# Exploring an antibody interface with a DUF596 protein

The target is a DUF596 domain-containing protein from Streptomycetaceae.

Target sequence: MKDWADDEYCLYVNGGEASDLWAVLADWTQGEDEEEWKKHIPRFARLIACWQPLGFIRVFRSDEWPAYGAGQEVTGEELTELLTDPRSWAYAEEPTQWICVASGDRPISELEEGMCDEGQ

Starting antibody Fv, with heavy (HC) and light (LC) chains each numbered sequentially: VH: QVQLVQSGAEVKKPGSSVKVSCKASGGTFNFYAISWVRQAPGQGLEYLGWINPSSGVAKYNEKFKGRVTITADKSTSTAYMELSSLRSEDTAVYYCARGSDLFRASPDNLAYWGQGTMVTVSS VL: DVVMTQSPLSLPVTLGQPASISCRSSQSVPQFKGGDLLYWFQQRPGQSPRRLIYKASNRDSGVPDRFSGSGSGTDFTLKISRVEAEDVGVYYCMQSHEGLFTFGQGTKLEIK

Co-folded model of the target and the binder:
């Protein structure tokens, strides 16, 4: 448990409950201030971009709720575009799309220090 | 002001099911996990599970896996807990509880509690 | 499975005297951003539980300053500097582990 960084733990737990991307930011900042959330998009975009191809996290997108149940998995270039679009991380009371993280198929116990430090 | 109002007391026979409701007010329903905790007469608190209303995903205490189902209805701001295959030892007060925020890694959960729902299982 | 053990289970105290309740976890309590994910609850007779302390040492709004939490790792303590009549009830510790919760068995505080 304590062998991993706080942002890794935050993403891991949110993946376990299929959280929307904005909810990851809310959890990290411990608040509801969207301007503060935005400051941390690069952190989690980088972490998701690293973990997804390694199998530790999955990303789903849908025009219907819930994204995990009804949506399609996003990978590759589409994932890169999604993570770099600030609208993907925004909260809306009546959303037109849902984007969530979900647990990957690879056991999180295989995550090692330094796996995301290079090649970003 | 945050308020959690639960459905009324129930008397059930062994082998049946019970569904308890928890209507939440105060704040945005989707921001807050709703947890369920029970307390048998004269006993301590026992966690059942929770639901993330935004995602619809629920997680359960392994002890109750397979017997408990937790759901949420965003349109009515109401969470539900259904316990099946009831036994006499399921007699307890069932509480819902909510956090003050939508935090998972550093949960600020169980800050607000419902009034409790007595479920009595007897033949 | 994580086990939370409270001591004592019954705590008779004279009004105005201090009280101390211990909570021990079978595994190290998780941390996030330096905060231990350990919580204390009070349940007065006939009432729903009320959270007193979050993240080991932080008092909730409206909780008197005579209540304090401390500890780290596997050992945590709730202290009441001077017990008052309204403090009668059962006190529970709880930890959060990967989004699930585990309660201690409770400590019944009584006035002698």
């Amino acid at each position: 448990m304590k062998d991993w960084a706080d942002d890794e733990y935050c993403l891991y737990v949110n993946g376990g409950e299929a959280s929307d991307l904005w909810a990851v930011l809310a959890d990290w900042t411990q608040g509801e201030d969207e301007e503060e959330w935005k400051k941390h998009i690069p952190r989690f975009a980088r972490l998701i971009a690293c973990w997804q191809p390694l199998g530790f996290i999955r990303v789903f997108r849908s025009d219907e709720w819930p994204a995990y149940g009804a949506g399609q998995e996003v990978t590759g270039e589409e994932l890169t575009e999604l993570l770099t679009d600030p609208r993907s991380w925004a909260y809306a009371e009546e959303p037109t799309q849902w984007i969530c993280v979900a647990s990957g198929d690879r056991p999180i116990s295989e995550l090692e220090e330094g796996m995301c430090d290079e090649g970003q | 002001q945050v308020q959690l109002v639960q459905s009324g007391a129930e008397v059930k026979k062994p082998g049946s099911s019970v569904k308890v409701s928890c209507k939440a007010s105060g704040g945005t329903f989707n921001f807050y996990a709703i947890s369920w905790v029970r307390q048998a007469p004269g006993q301590g608190l026992e966690y059942l599970g929770w639901i993330n209303p935004s995602s619809g995903v629920a997680k359960y205490n392994e002890k109750f896996k397979g017997r408990v189902t937790i759901t949420a209805d965003k349109s009515t701001s109401t969470a539900y807990m259904e316990l099946s295959s009831l036994r006499s030892e399921d007699t307890a007060v069932y509480y819902c509880a909510r956090g003050s925020d939508l935090f998972r890694a550093s949960p600020d959960n169980l800050a607000y509690w419902g009034q409790g729902t007595m479920v009595t299982v007897s033949s | 499975d994580v086990v939370m053990t409270q001591s004592p289970l019954s705590l008779p105290v004279t009004l105005g005297q201090p009280a101390s309740i211990s909570c021990r976890s079978s595994q190290s309590v998780p941390q996030f951003k330096g905060g231990d994910l350990l919580y204390w609850f009070q349940q007065r007779p006939g009432q729903s539980p009320r959270r007193l302390i979050y993240k080991a040492s932080n008092r909730d709004s409206g909780v008197p300053d005579r209540f304090s939490g401390s500890g780290s790792g596997t050992d945590f303590t709730l202290k009441i500097s001077r017990v008052e009549a309204e403090d009668v009830g059962v006190y529970y510790c709880m930890q959060s582990h990967e989004g699930l919760f585990t309660f201690g068995q409770g400590t019944k505080l009584e006035i002698k």

All structures and binding changes here are computational predictions, not laboratory observations.

## 1. HC F31D

Problem: HC Phe31, in CDR-H1, rests against target Trp22, Glu32 and Tyr91. What happens when its aromatic ring gives way to a small acid?

Solution: The variant is predicted to bind about as well, and the starting design remains the baseline. HC Asp31 retains only the contact with target Trp22, suggesting that the ring's wider reach adds little.

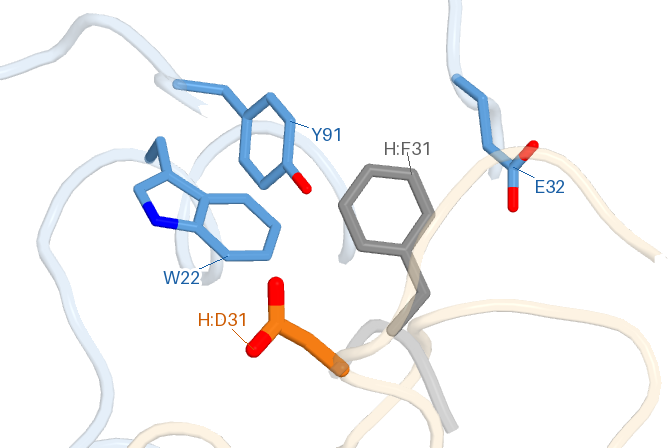
HC F31D, with the old side chain in gray, the new one in orange, and target Trp22, Glu32 and Tyr91 in blue. Throughout, dashed lines are the polar contacts of just the one model drawn; the description keeps to bonds found in a majority of the models.

## 2. HC G56D

Problem: HC Gly56, in CDR-H2, just grazes target Trp65. Does adding a side chain matter?

Solution: Predicted binding is essentially unchanged, so the baseline stays. HC Asp56 lies against target Trp65, but a carboxylate probably gains little from an aromatic neighbor.

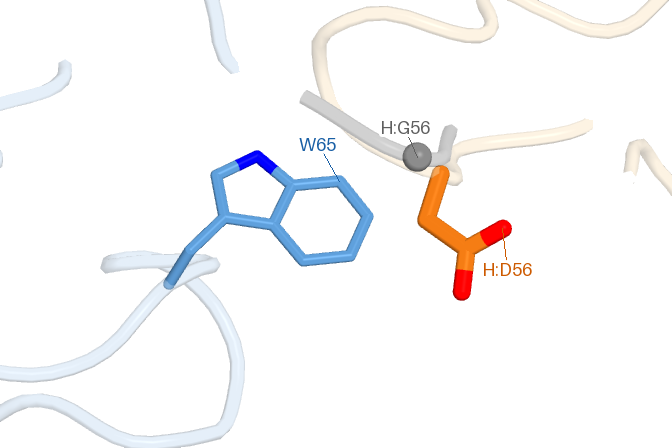
HC G56D beside target Trp65.

## 3. HC R104N + LC Q31D

Problem: HC Arg104, in CDR-H3, contacts target Val13 and Asn14, forms a salt bridge with Glu17 and makes a backbone hydrogen bond to Asp27. LC Gln31, in CDR-L1, brushes target Asp6. How do asparagine and aspartate compare?

Solution: This pair is predicted to bind far worse and is dropped. No reliable binding pose emerges. Removing a positive charge and adding a negative one near acidic target residues could both hurt, but their effects cannot be separated.

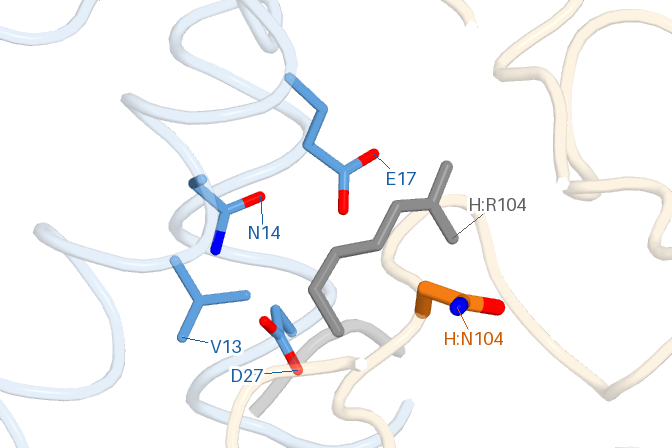
HC R104N, overlaid on the earlier design's pose, with target Val13, Asn14, Glu17 and Asp27.

## 4. HC S55F

Problem: HC Ser55, in CDR-H2, hydrogen bonds to the backbone of target Glu17 and touches Ala18. What does a large hydrophobic ring do here?

Solution: The variant is predicted to bind worse, so serine stays. HC Phe55 reaches target Ser19, Asp20, Trp22 and Ala23, but the serine's hydrogen bond disappears, as does the one from HC Asn52 to target Glu17. The new packing apparently cannot repay the lost polar contacts.

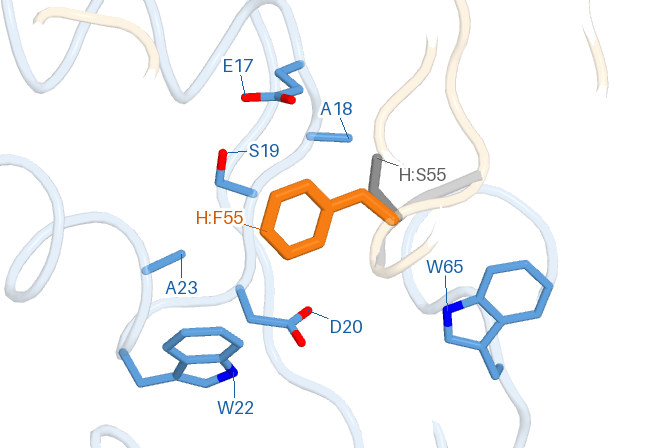
HC S55F among target Glu17, Ala18, Ser19, Asp20, Trp22 and Ala23.

## 5. HC S106L

Problem: HC Ser106, in CDR-H3, makes only glancing contact with target Asp27 and Gln30. How does leucine fare in its place?

Solution: With leucine, the antibody is predicted to bind better, and it becomes the baseline. HC Leu106 nestles against target Tyr9, Cys10, Val13 and Asp27, and covering this largely hydrophobic helical patch probably explains the gain. Nearby contacts also change: HC Leu102 meets target Ala26, while HC Arg104 loses its backbone hydrogen bond to target Asp27.

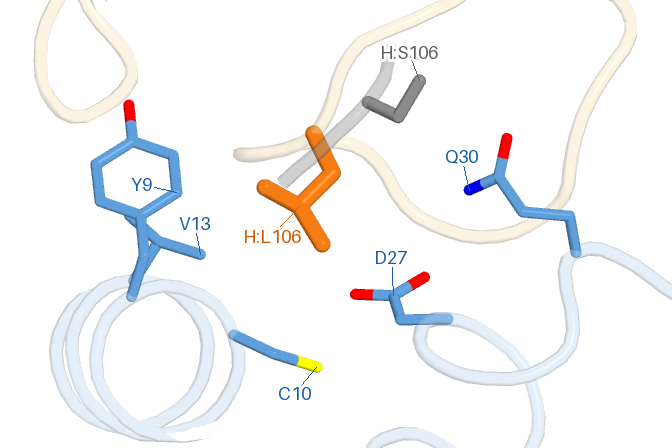
HC S106L with target Tyr9, Cys10, Val13, Asp27 and Gln30.

## 6. LC K33D

Problem: LC Lys33, in CDR-L1, lies against target Asp6 and Trp28. It makes a backbone hydrogen bond to the former and also bonds to the backbone of the latter. What follows from reversing its charge?

Solution: The variant is predicted to bind far worse, and lysine is retained. The complex cannot be modelled with confidence. Aspartate plausibly repels target Asp6, and it lacks both lysine's reach and its hydrogen-donating amine.

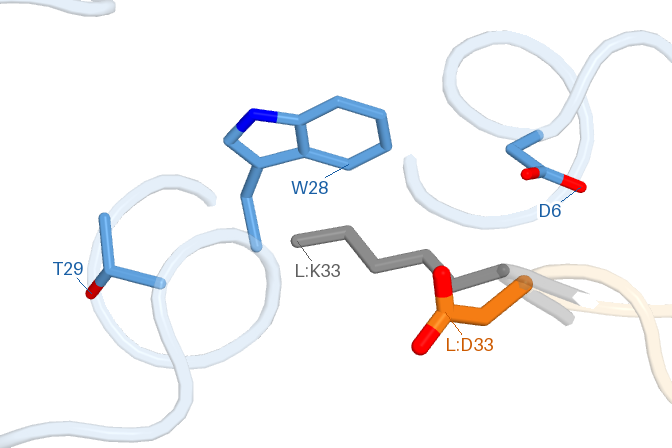
LC K33D near target Asp6, Trp28 and Thr29.

## 7. HC F103M + LC F32L

Problem: In the current baseline, HC Phe103 in CDR-H3 touches target Trp22 and Ala23, while LC Phe32 in CDR-L1 touches target Asp6 and Trp28. What if both become nonaromatic but stay hydrophobic?

Solution: The result is predicted to bind worse and is set aside. HC Met103 contacts target Asp27 and Gln30, with a backbone hydrogen bond to Asp27. LC Leu32 meets target Asp6 and Tyr9, but both it and LC Lys33 lose target Trp28. Releasing that tryptophan may be the cost, though neither replacement is tested alone.

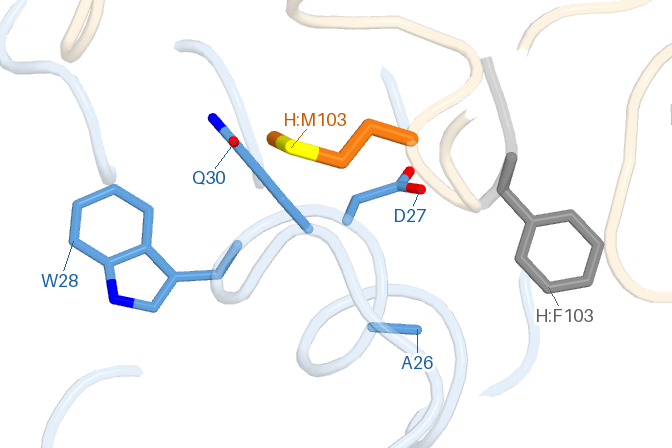
HC F103M, with the old binder overlaid on the new pose, near target Ala26, Asp27, Trp28 and Gln30.

## 8. HC R104K + HC L106V

Problem: HC Arg104 now forms its salt bridge with target Asp27, and HC Leu106 covers target Tyr9, Cys10, Val13 and Asp27. How does CDR-H3 respond to two conservative replacements?

Solution: The variant is predicted to bind worse, leaving the baseline intact. HC Lys104 makes a backbone hydrogen bond to target Asp27 but no salt bridge, and the shorter HC Val106 reaches only that same aspartate. Either the lost ion pair or the lost hydrophobic packing could be responsible.

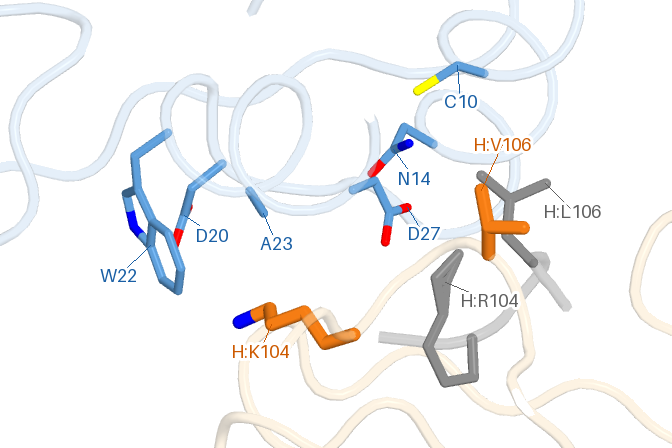
HC R104K + HC L106V, with the old binder overlaid on the new pose, near target Cys10, Asn14, Trp22 and Asp27.

## 9. HC A105S + LC G99L

Problem: HC Ala105, in CDR-H3, touches target Val13, while LC Gly99, in CDR-L3, has no consistent partner. What comes of adding a hydroxyl to one and a hydrophobic side chain to the other?

Solution: Together they give a variant that is predicted to bind better, and both carry forward. HC Ser105 hydrogen bonds to target Glu17 and Asp27, while LC Leu99 settles on target Tyr12, Val13 and Gly16. A hydroxyl suits the acids and leucine suits the nonpolar surface, so either or both may contribute.

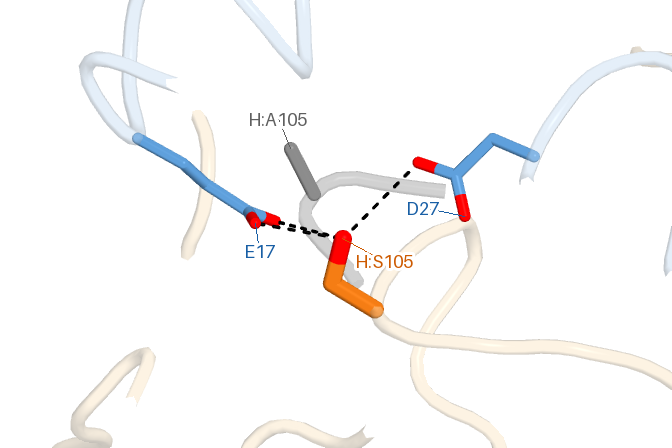
HC A105S, with the old binder overlaid on the new pose, beside target Glu17 and Asp27.

## 10. LC F32H

Problem: LC Phe32 now sits against target Asp6 and Tyr9. Does a smaller, more polar ring make a difference?

Solution: The histidine variant is predicted to bind worse and is not kept. LC His32 touches target Trp4 and Tyr9 as the antibody shifts position. LC Lys33 loses its backbone hydrogen bond to target Asp6, and HC Arg104 its salt bridge with target Asp27. Phenylalanine may help seat CDR-L1, which would also fit variant 7.

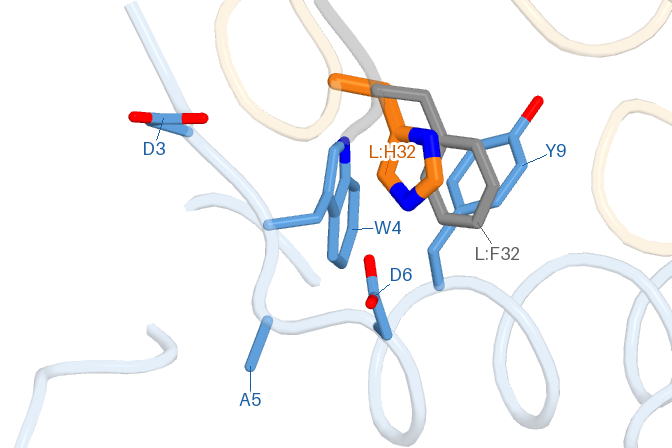
LC F32H, with the old binder overlaid on the new pose, near target Trp4, Asp6 and Tyr9.

## 11. HC P107I

Problem: HC Pro107, in CDR-H3, makes no lasting contact with the target. What changes when it becomes isoleucine?

Solution: This variant is predicted to bind far better and takes over as the baseline. HC Ile107 covers target Tyr9, Cys10 and Val13, while HC Leu106 leaves target Val13. HC Arg104 trades its salt bridge with target Asp27 for a backbone hydrogen bond and gains target Trp22, and framework residue HC Lys74 meets target Trp65. Isoleucine probably fits the hydrophobic patch well, and removing proline's backbone constraint may help the loop settle.

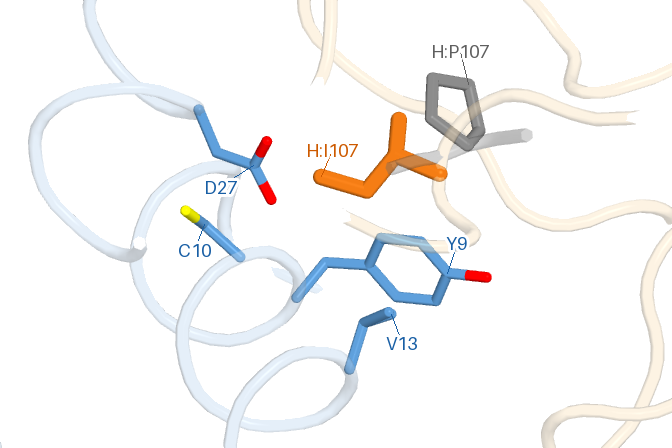
HC P107I with target Tyr9, Cys10, Val13 and Asp27.

## 12. LC Q31V + LC E98Y

Problem: LC Gln31 skims target Asp6 and Tyr9, and LC Glu98, in CDR-L3, lightly touches target Tyr12. What do more hydrophobic residues do at these positions?

Solution: The pair is predicted to bind far worse, so neither is adopted. LC Val31 only grazes target Asp6, while LC Tyr98 leans on target Trp4 and Tyr12. Meanwhile, LC Leu99 loses target Tyr12, HC Ile107 loses target Tyr9 and HC Arg104 loses target Trp22. The new ring may displace more useful packing, although losing the glutamine could also matter.

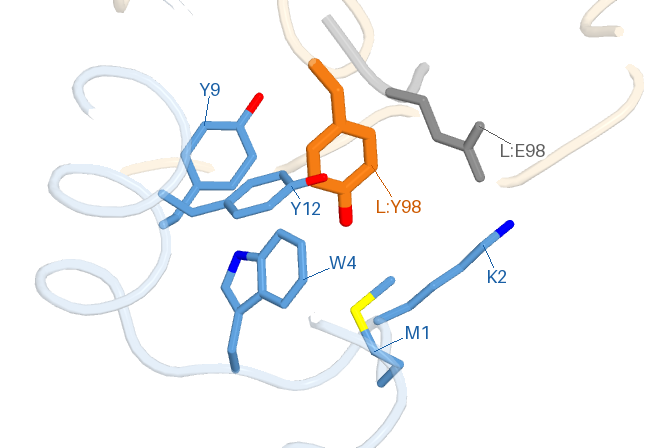
LC E98Y near target Trp4, Tyr9 and Tyr12.

## 13. HC W50Q + LC Q31N

Problem: HC Trp50, in CDR-H2, lies against target Glu17, and LC Gln31 remains at the fringe of target Asp6 and Tyr9. How do smaller amide side chains perform?

Solution: The antibody is predicted to bind far worse, and the baseline holds. HC Gln50 hydrogen bonds to target Glu17, and LC Asn31 brushes target Asp6. The pose moves, breaking the backbone hydrogen bonds from HC Arg104 to target Asp27 and from HC Leu106 to target Glu17. Tryptophan's bulk may support this arrangement, but its role is not isolated.

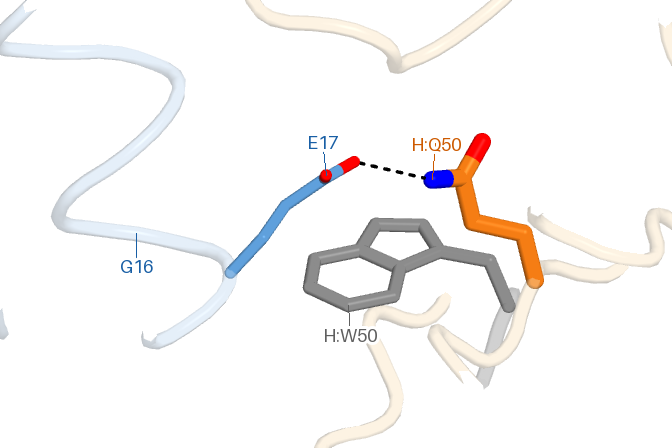
HC W50Q beside target Gly16 and Glu17.

## 14. HC L106R + LC P30Y

Problem: HC Leu106 now rests on target Glu17 and bonds to it through its own backbone. LC Pro30, in CDR-L1, touches target Tyr9. What is the effect of arginine and tyrosine here?

Solution: This combination is predicted to bind far worse and is discarded. HC Arg106 keeps the backbone bond and adds a salt bridge with target Glu17, while LC Tyr30 contacts target Trp4 and Tyr9. HC Arg104 loses target Trp22, but the contacts do not readily explain so large a decline.

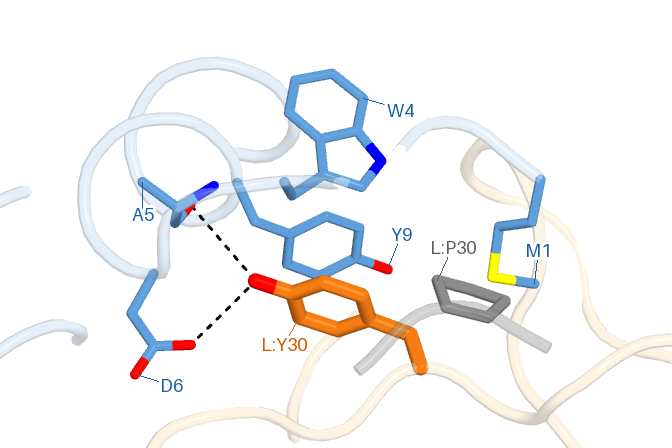
LC P30Y near target Trp4, Asp6 and Tyr9.

## 15. LC P30G

Problem: LC Pro30 still sits against target Tyr9. What happens when flexible glycine replaces its rigid ring?

Solution: The variant is predicted to bind much as before, so the baseline keeps proline. LC Gly30 has no persistent target contact, which suggests that proline's packing is dispensable.

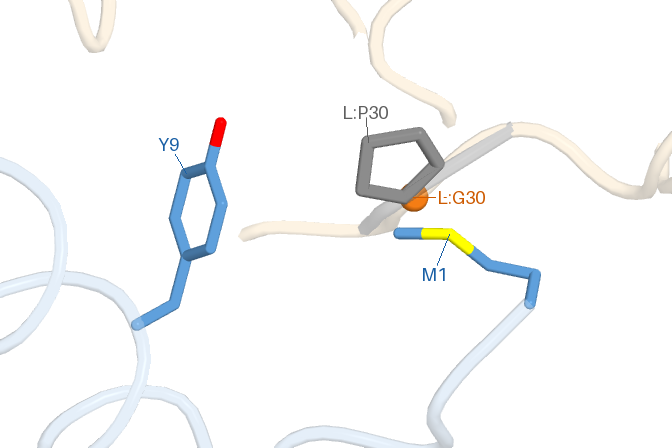
LC P30G with target Met1 and Tyr9.

## The final design and what the target wants

The best design is variant 11, which carries HC A105S + HC S106L + HC P107I + LC G99L. It is predicted to bind far better than the starting antibody, and its interface is modelled with confidence.

Final sequences: VH: QVQLVQSGAEVKKPGSSVKVSCKASGGTFNFYAISWVRQAPGQGLEYLGWINPSSGVAKYNEKFKGRVTITADKSTSTAYMELSSLRSEDTAVYYCARGSDLFRSLIDNLAYWGQGTMVTVSS VL: DVVMTQSPLSLPVTLGQPASISCRSSQSVPQFKGGDLLYWFQQRPGQSPRRLIYKASNRDSGVPDRFSGSGSGTDFTLKISRVEAEDVGVYYCMQSHELLFTFGQGTKLEIK

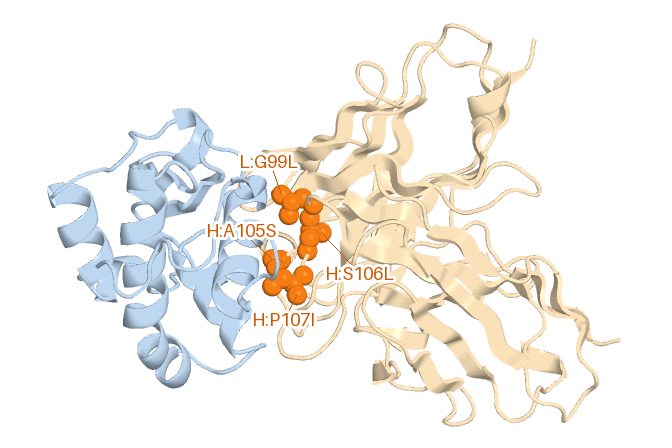
The final complex, with the target in pale blue, the binder in pale orange and the side chains that differ from the start as orange spheres.

The predictions favor aliphatic side chains over the target's helical patch of Tyr9, Cys10, Tyr12 and Val13, supplied by HC Ile107 and LC Leu99. HC Leu106 helps too, although it ends up against target Glu17. The evidence is clearest for HC Leu106 and HC Ile107, each introduced alone.

Around that patch, the predictions favor hydrogen bonds to the target's acidic residues. HC Asn52, the small HC Ser55 and the backbone of HC Leu106 engage target Glu17, while HC Ser105 and the backbone of HC Arg104 engage target Asp27. Target Asp6 and Trp28 are best served by the aromatic LC Phe32 and the long, positive LC Lys33.

The replacements to avoid are an acid for LC Lys33, a bulky ring for HC Ser55 and histidine for LC Phe32. Keeping HC Trp50, HC Phe103, HC Arg104, LC Gln31 and LC Glu98 also looks prudent, though that rests on paired replacements. HC F31D, HC G56D and LC P30G appear tolerated. Above all, an added ring or salt bridge does not guarantee better predicted binding, especially when existing contacts are lost along the way.